Our target is the ferredoxin subunit of a non-heme iron oxygenase, and its sequence reads: MAIAEHTIQFLCPTSEVTPDCPKRVELADHPPLAIFNLNGEFHVTDDTCTHGEASLCDGEIVGDVVECPFHQGAFDIRTGEAVGAPCVVNLKTYPVVIENGIVGIRLGQ
Against it we set an antibody Fv, a heavy and a light variable domain, which starts out as: VH: QVQLQQSGPELVKPGASVKMSCKASGYNVLYSMMGWVKQRTGQGLEWIGEISFLYGLTYYNEKFKDKATLTADKSSNTAYMQLSSLTSEDSAVYFCARWVMVGKQFRSYWGQGTTVTVSS VL: DIELTQSPASLSASVGETVTITCRASGNIRNRLAWYQQKQGKSPQLLVYKASNLKDGVPSRFSGSGSGTQYSLKINSLQPEDFGSYYCQHYYRGPYWTFGGGTKLEIK

Co-folded model of the target and the binder:
Amino acid sequence: MAIAEHTIQFLCPTSEVTPDCPKRVELADHPPLAIFNLNGEFHVTDDTCTHGEASLCDGEIVGDVVECPFHQGAFDIRTGEAVGAPCVVNLKTYPVVIENGIVGIRLGQ
Amino acid sequence: QVQLQQSGPELVKPGASVKMSCKASGYNVLYSMMGWVKQRTGQGLEWIGEISFLYGLTYYNEKFKDKATLTADKSSNTAYMQLSSLTSEDSAVYFCARWVMVGKQFRSYWGQGTTVTVSS
Amino acid sequence: DIELTQSPASLSASVGETVTITCRASGNIRNRLAWYQQKQGKSPQLLVYKASNLKDGVPSRFSGSGSGTQYSLKINSLQPEDFGSYYCQHYYRGPYWTFGGGTKLEIK
């Protein structure tokens, strides 16, 4: 039995996340998540900016980078790397699994 | 409803230190910052710095980095500021403040202020 | 570090007048500017955010405007409860936020 299939948390259909419209997902007992669609490739991060209290789903996306709507801090969506001041703490990312058109992640990884 | 409750007034001697608190309620503090602002009587507002509850990451106005020390205790939802080597210049009201973006709306919440009086 | 220069430092006006307070940033802050009112003995209260957005519950006689480095707060038809101090604050690309020096508005 693959250990990953016991830890997969499904989030939403792929159709709900377009390149210009990231999706915020709330989970019980976990910080909210952001789902990004970068040219058909899905990426999941924590939704809360690591500097200021703001949702990255409300941020501006330029290429592979999301800018926090509050202070213009920035993160690489694929890696979570803080790439623009004032953000210095990297954004947590989650391995993505796509099953039957549904975006999921491996929690605990 | 968001509330920021600050500790009571402090009367202290020159050269001493003082530590004040700001207890947050009505929201999840884990992903928030707590800012601190100084106001001397009859004078303007000065941003001192801010601290992240989750990461413990601090940002200081350069003017205050050798004066103020910010800490936070996420288990008690309380942020602290310690002022060291007090002089009469440190007599002021000190506010804690939370700035947040909810959707596209900027919001600010302020504590009631802690008055520090430095006297010989 | 971006500094804010607020003017005038003080202003006397009569009830019913229109007043304008200005805030100049030393660099472009992309409309990340807030205005606060502070009554004596009280904590500041937000009036305007993102240069021109009025906070819910703030009377419509208040308005903010500007872009780039030049911003203004306008109060139409001044009321007795409007006297107090006003501050601009930027929140662009922190971590170092500053307040303008403040404007004390006195009702004549």

Residues are counted straight along each chain, not by an antibody numbering scheme. Every structure and every verdict here is computed, not measured, so any predicted effect on binding may turn out to be wrong.

How does the starting design sit? The heavy chain's third loop lies along target residues E53, A54 and F70: heavy R98 forms a salt bridge with E53, while W99, M101 and F106 rest on F70. The first two heavy loops cover P31, T48, H51 and the V88–V89 stretch. The light chain takes the other flank, with Y91 on F70, W97 on H71, and R32, Y92 and R93 against Q72. This is our first parent, and each variant is compared with the parent of its moment.

Begin with two changes made together. Heavy Y59 rests on target H51 and hydrogen-bonds to the backbone of P86; light Y91 lies on F70. Tell me if Y59F in the heavy chain with Y91V in the light compromises predicted binding. No, binding is expected to stay about as it was, and the parent stays. Heavy F59 still rests on H51 but gives up the bond to P86, as it must without a hydroxyl. Light V91 makes only faint contact with F70, H71 and Q72. Since the changes came together, we can't say whether each is neutral or one offsets the other.

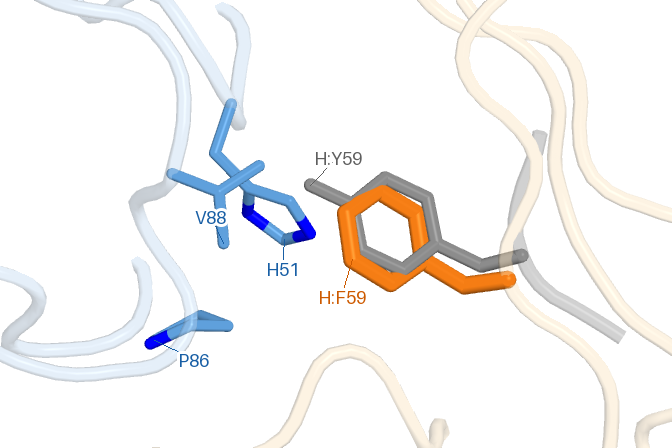
Heavy Y59F beside target residues H51, P86 and V88, with the old side chain in gray, the new one in orange and the target in blue. In every panel, a dashed line is a polar contact in that particular model; the text goes by what most predictions agree on, which may be fewer bonds.

Now heavy W99, in the third loop, whose broad ring lies on target F70. Is W99I a gain-of-affinity substitution? No, it is predicted to reduce affinity, and the parent stays. The model finds no placement for I99 that we can trust, so its contacts can't be read. A plausible reason is that isoleucine has no aromatic ring to set against F70.

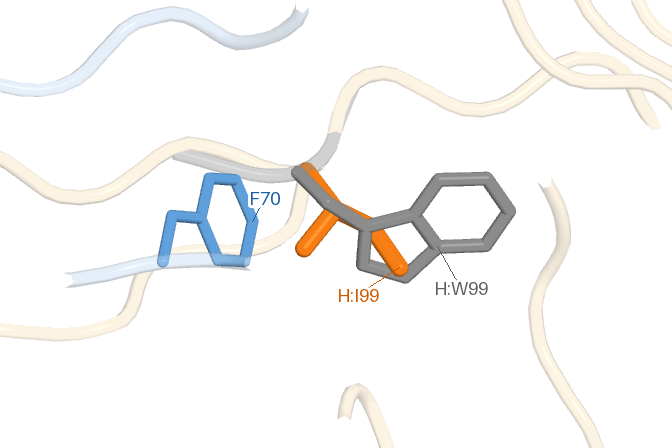
Heavy W99I, next to target residue F70.

Another pair. Heavy M33, in the first loop, rests on target H51, and light R32, in the light chain's first loop, lies against Q72. Is M33N with R32K an upgrade? Yes, a large one by prediction, and this variant becomes the parent. Heavy N33 now hydrogen-bonds to the backbone of H51, perhaps a better use of the spot than methionine's greasy chain, while light K32 still lies against Q72. Elsewhere, heavy M101 gains a backbone bond with S55 and contact with P69, and heavy V102 reaches R24. Heavy E50 and Y59 each lose a hydrogen bond, to H51 and P86. The credit belongs to the pair, as neither change was tried alone.

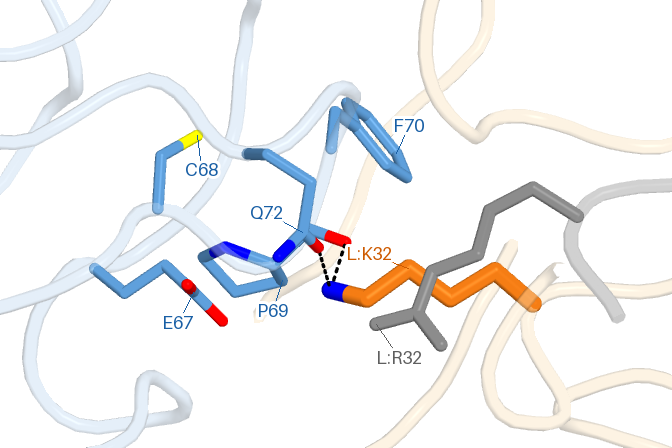
Light R32K, with target residues E67, C68, P69, F70 and Q72.

Next to the second heavy loop sits L54, which has no steady contact with the target. Tell me if L54R compromises binding. Yes, badly, according to the prediction, and the parent stays. Yet R54 does find a partner, a salt bridge with target D46, and heavy E50 and light R93 pick up hydrogen bonds too. Against that, heavy M101 loses its bond with S55 and its contact with P69, and heavy S32 leaves E53. Perhaps the new charge pair is bought at the expense of the third loop's fit.

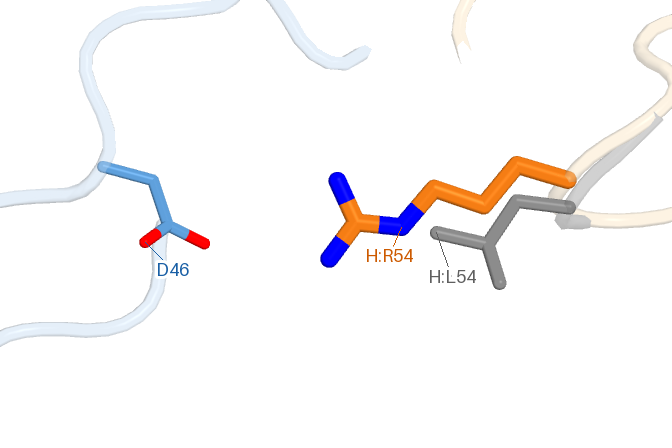
Heavy L54R, with target residue D46.

Light Y96, in the third light loop, touches three target residues, H51, H71 and P86, and its backbone bonds to H71. Is Y96Q a gain-of-affinity substitution? No, it is predicted to reduce affinity sharply, and the parent stays. Q96 just grazes H71, and heavy V102 loses R24. Glutamine is smaller and has no ring, which probably leaves it unable to cover the same surface.

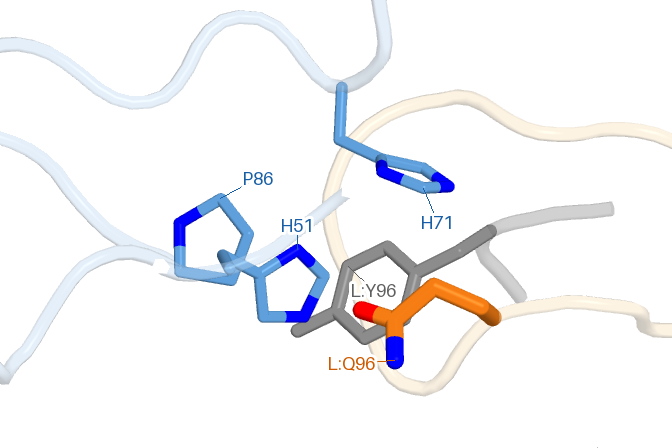
Light Y96Q, with target residues H51, H71 and P86.

Two tyrosines change at once here. Heavy Y55 lies on target T50 and V89; light Y91 lies on F70 and makes two backbone hydrogen bonds with H71. Is Y55R with Y91F an upgrade? No, a steep downgrade in the model's view, and the parent stays. Neither new residue has a dependable placement, so the contacts explain little. We can't tell which change does the harm.

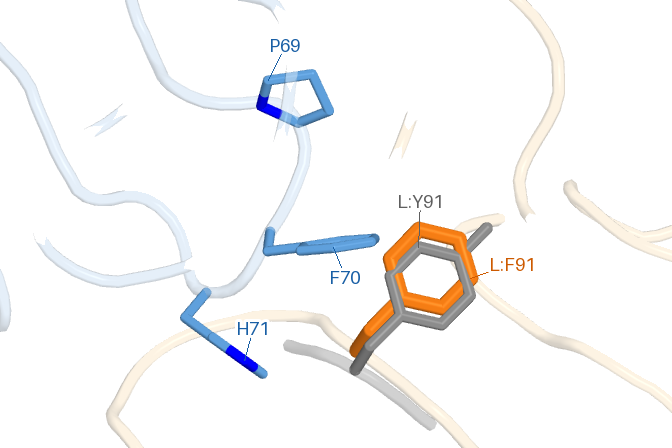
Light Y91F laid onto the earlier design's pose, near target residues P69, F70 and H71.

Stay in the third light loop, where R93 rests against target Q72. Tell me if R93E, which reverses the charge, compromises binding. It doesn't; it is predicted to strengthen it, and this variant is the new parent. E93 itself hardly meets Q72. The gains are next door: light K32 forms a salt bridge with target E67, and light Y92 hydrogen-bonds to Q72. Those new polar contacts probably account for the improvement, though the contacts don't show how E93 brings them about.

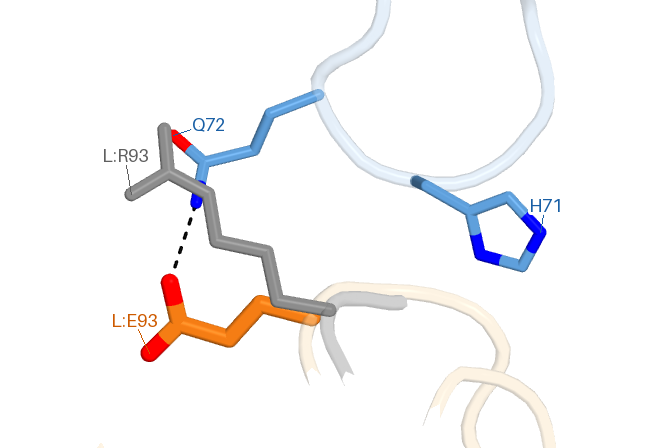
Light R93E, with target residues H71 and Q72.

Heavy Y31 lies on target P31, and light Y91 holds F70 and H71 as before. Is Y31L in the heavy chain with Y91Q in the light a gain-of-affinity substitution? No, the pair is predicted to reduce affinity, and the parent stays. Heavy L31 moves from P31 to T48. Light Q91 keeps every listed contact of the tyrosine, including both backbone bonds. The loss could come from either side, or both.

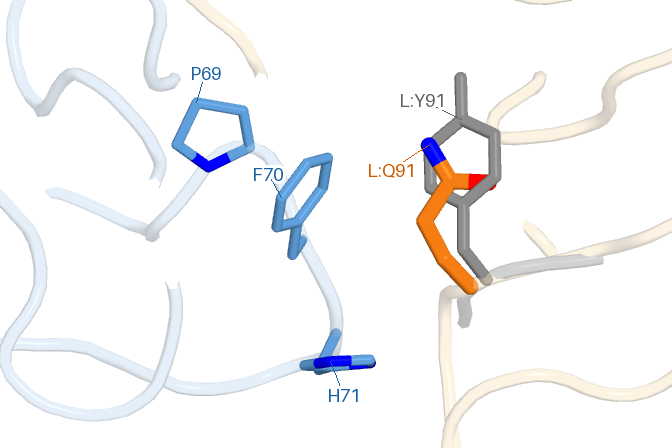
Light Y91Q, with target residues P69, F70 and H71.

Two neighbors in the first heavy loop come next. S32 only brushes target E53, while N33 bonds to the backbone of H51. Is S32T with N33S an upgrade? No, more of a sidegrade: predicted binding is about equal, and the parent stays. T32 settles more firmly on E53, and S33 keeps the bond to H51, although heavy M101 loses D58. It seems a small polar side chain is enough at position 33.

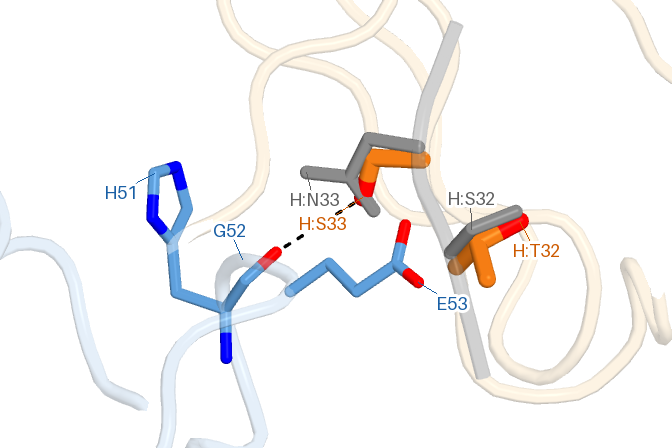
Heavy S32T and N33S, with target residues H51, G52 and E53.

Back to heavy Y59, which in this parent simply rests on target H51. Tell me if Y59R compromises binding. Yes, it is predicted to, and the parent stays. This one should puzzle you, because R59 keeps its contact with H51 and adds hydrogen bonds to both its side chain and its backbone. The only listed loss is distant, the backbone bond from light Y96 to H71. The contacts don't explain the result.

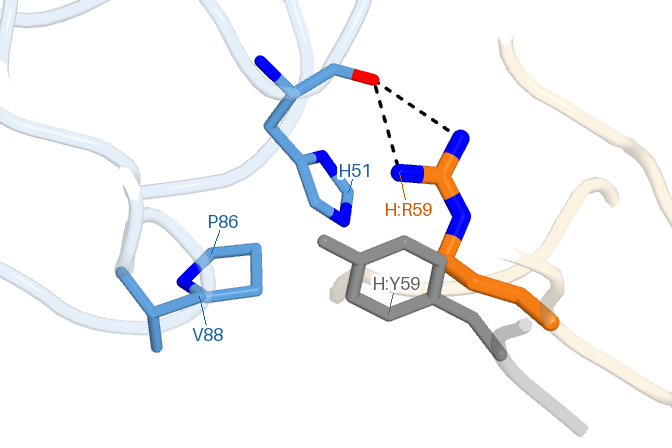
Heavy Y59R, with target residues H51, P86 and V88.

What of light Y91 by itself, with its ring on target F70 and its two backbone bonds to H71? Is Y91P a gain-of-affinity substitution? No, it is expected to reduce affinity, and the parent stays. P91 still touches F70 and H71, but both backbone bonds are gone, light Y92 loses Q72 and light W97 loses H71. Proline's rigid ring restricts the backbone, which may well be what disturbs this loop.

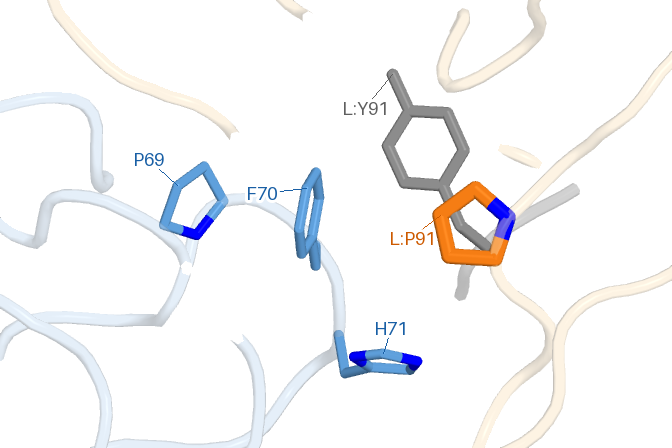
Light Y91P, with target residues P69, F70 and H71.

Same tyrosine, same contacts, but now a negative charge. Is Y91E an upgrade? No, a downgrade by prediction, and the parent stays. E91 still lies on F70 and keeps one backbone bond to H71 but loses the other, and heavy M101 leaves D58. A charged chain is likely a poor substitute for an aromatic ring against F70.

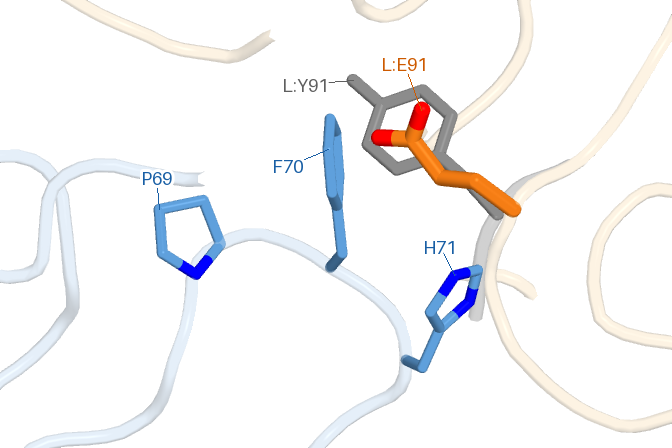
Light Y91E, with target residues P69, F70 and H71.

Light K32 now has a salt bridge with target E67 and hydrogen bonds to the backbone of C68, P69 and H71. Tell me if K32Y compromises binding. Yes, severely, the model predicts, and the parent stays. Y32 only skims P69 and F70, and across the interface heavy N33 loses its bond to H51. Tyrosine carries no positive charge to answer E67, which is probably a large part of the loss.

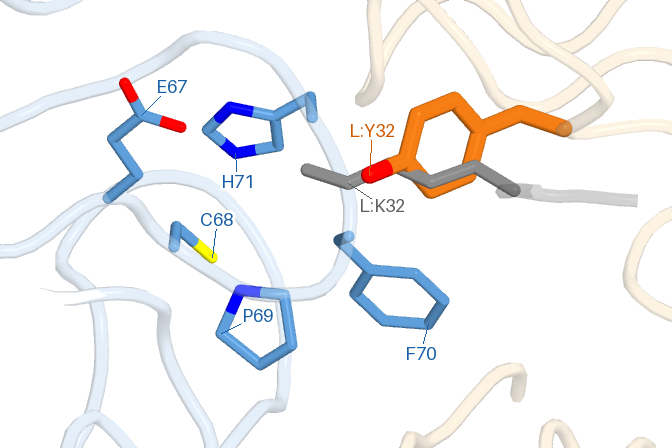
Light K32Y, with target residues E67, C68, P69, F70 and H71.

In the third heavy loop, V100 rests on target E53. Is V100F a gain-of-affinity substitution? No, a large drop in affinity is predicted, and the parent stays. F100 still touches E53, but its neighbor M101 loses S55, D58 and P69. The likely culprit is bulk: the larger ring may push the loop out of its fit.

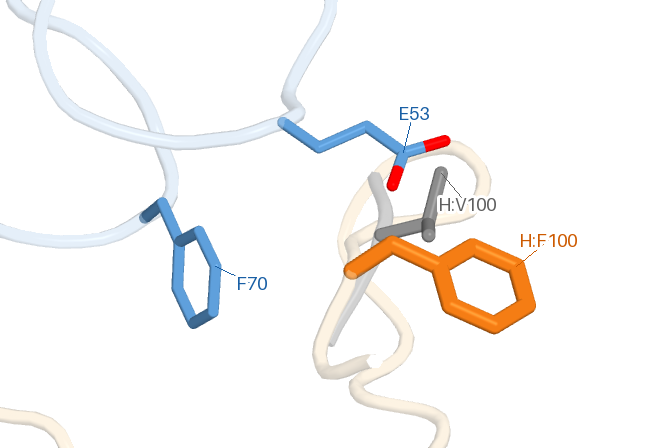
Heavy V100F, with target residues E53 and F70.

Heavy F106, near the end of that loop, lies on target F70. Is F106L an upgrade? No, a downgrade in the prediction, and the parent stays. L106 stays on F70, while heavy M101 loses D58. Leucine is greasy too, so the missing aromatic ring is a reasonable suspect.

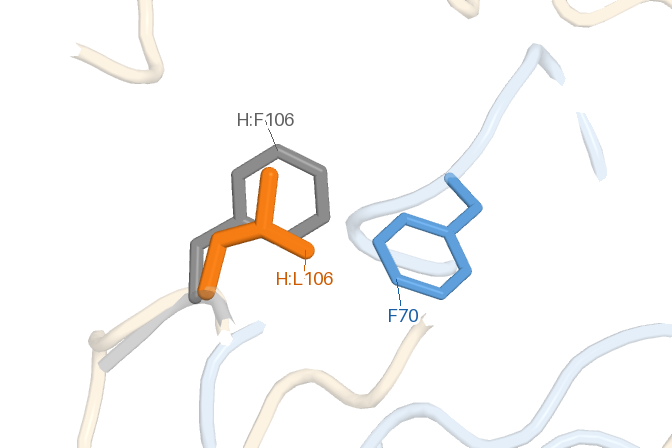
Heavy F106L, with target residue F70.

And M101 itself? It touches target A54, D58, P69 and F70, and its backbone bonds with E53 and S55. Tell me if M101F compromises binding. It doesn't; binding is predicted to improve, and this variant becomes the parent. F101 makes the very same listed contacts, so they don't explain the gain. An aromatic ring suiting F70 and P69 is a fair guess.

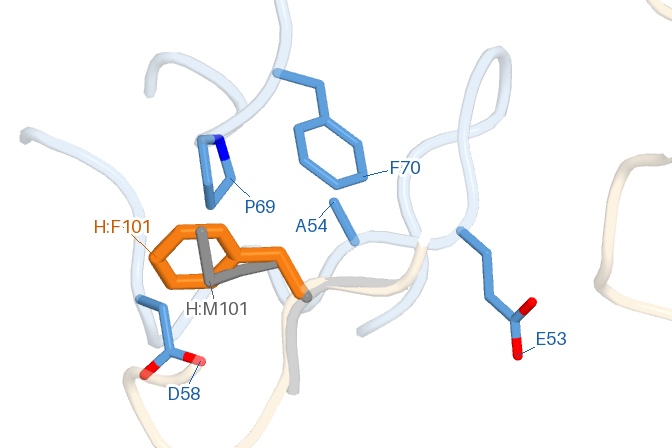
Heavy M101F, with target residues E53, A54, D58, P69 and F70.

Put a charge at that spot, then, and change light Y91 as well, which still holds F70 and H71. Is F101D in the heavy chain with Y91H in the light a gain-of-affinity substitution? No, the pair is predicted to reduce affinity, and the parent stays. Heavy D101 keeps its backbone bonds but leaves P69 and sits near D58, a like charge. Light H91 bonds to the backbone of F70 but loses one of its bonds to H71. Repulsion from D58 is a likely contributor, though the histidine may share the blame.

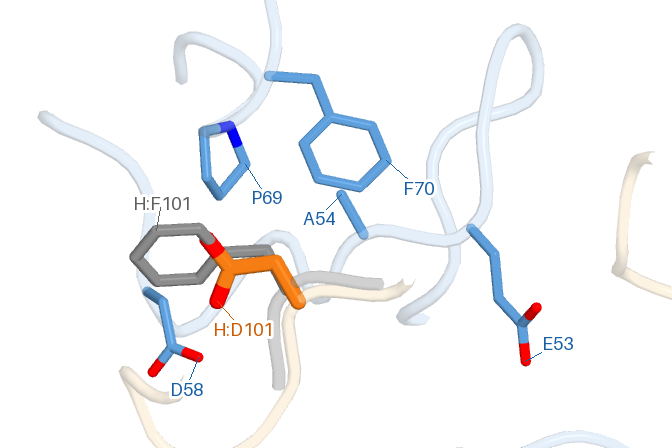
Heavy F101D, with target residues E53, A54, D58, P69 and F70.

So the best design is the parent we now hold, predicted to bind far better than the start. It carries heavy M33N and M101F with light R32K and R93E: VH: QVQLQQSGPELVKPGASVKMSCKASGYNVLYSNMGWVKQRTGQGLEWIGEISFLYGLTYYNEKFKDKATLTADKSSNTAYMQLSSLTSEDSAVYFCARWVFVGKQFRSYWGQGTTVTVSS VL: DIELTQSPASLSASVGETVTITCRASGNIRNKLAWYQQKQGKSPQLLVYKASNLKDGVPSRFSGSGSGTQYSLKINSLQPEDFGSYYCQHYYEGPYWTFGGGTKLEIK

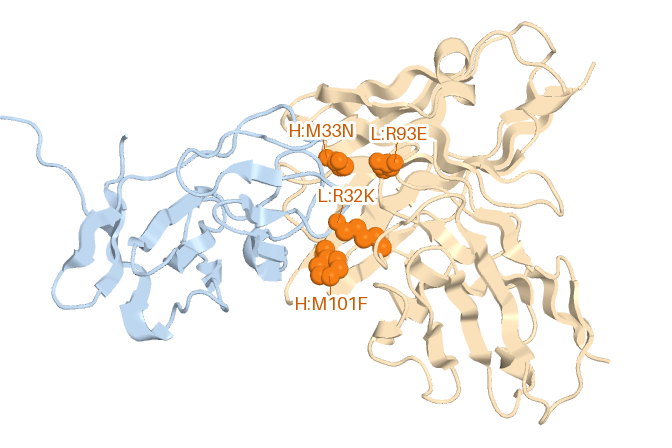
The whole final complex, target in pale blue and binder in pale orange, with the side chains that differ from the start as orange spheres.

What does this target want from a binder? The predictions favor aromatic side chains around target F70: heavy W99 and F106, with phenylalanine at heavy 101. They favor keeping heavy V100 small, and a small polar residue at heavy 33 to bond with the backbone of H51. On the light chain they favor lysine at 32, facing E67, and tyrosine at 96, covering H71 and P86. Glutamate at light 93 helps, even though it hardly touches the target. Tyrosine is the safer choice at light 91: proline and glutamate each look worse alone, while the other replacements there were tried only alongside second changes, and valine came out even in such a pair.

What should you avoid? Arginine at heavy 54 or 59, even where it finds new partners, and probably acid at heavy 101, close to D58. The cases against arginine at heavy 55 and leucine at heavy 31 are weaker, since each was tried only in a pair. And keep the broader lesson: a new salt bridge or hydrogen bond doesn't guarantee better predicted binding if the rest of the interface loses its fit.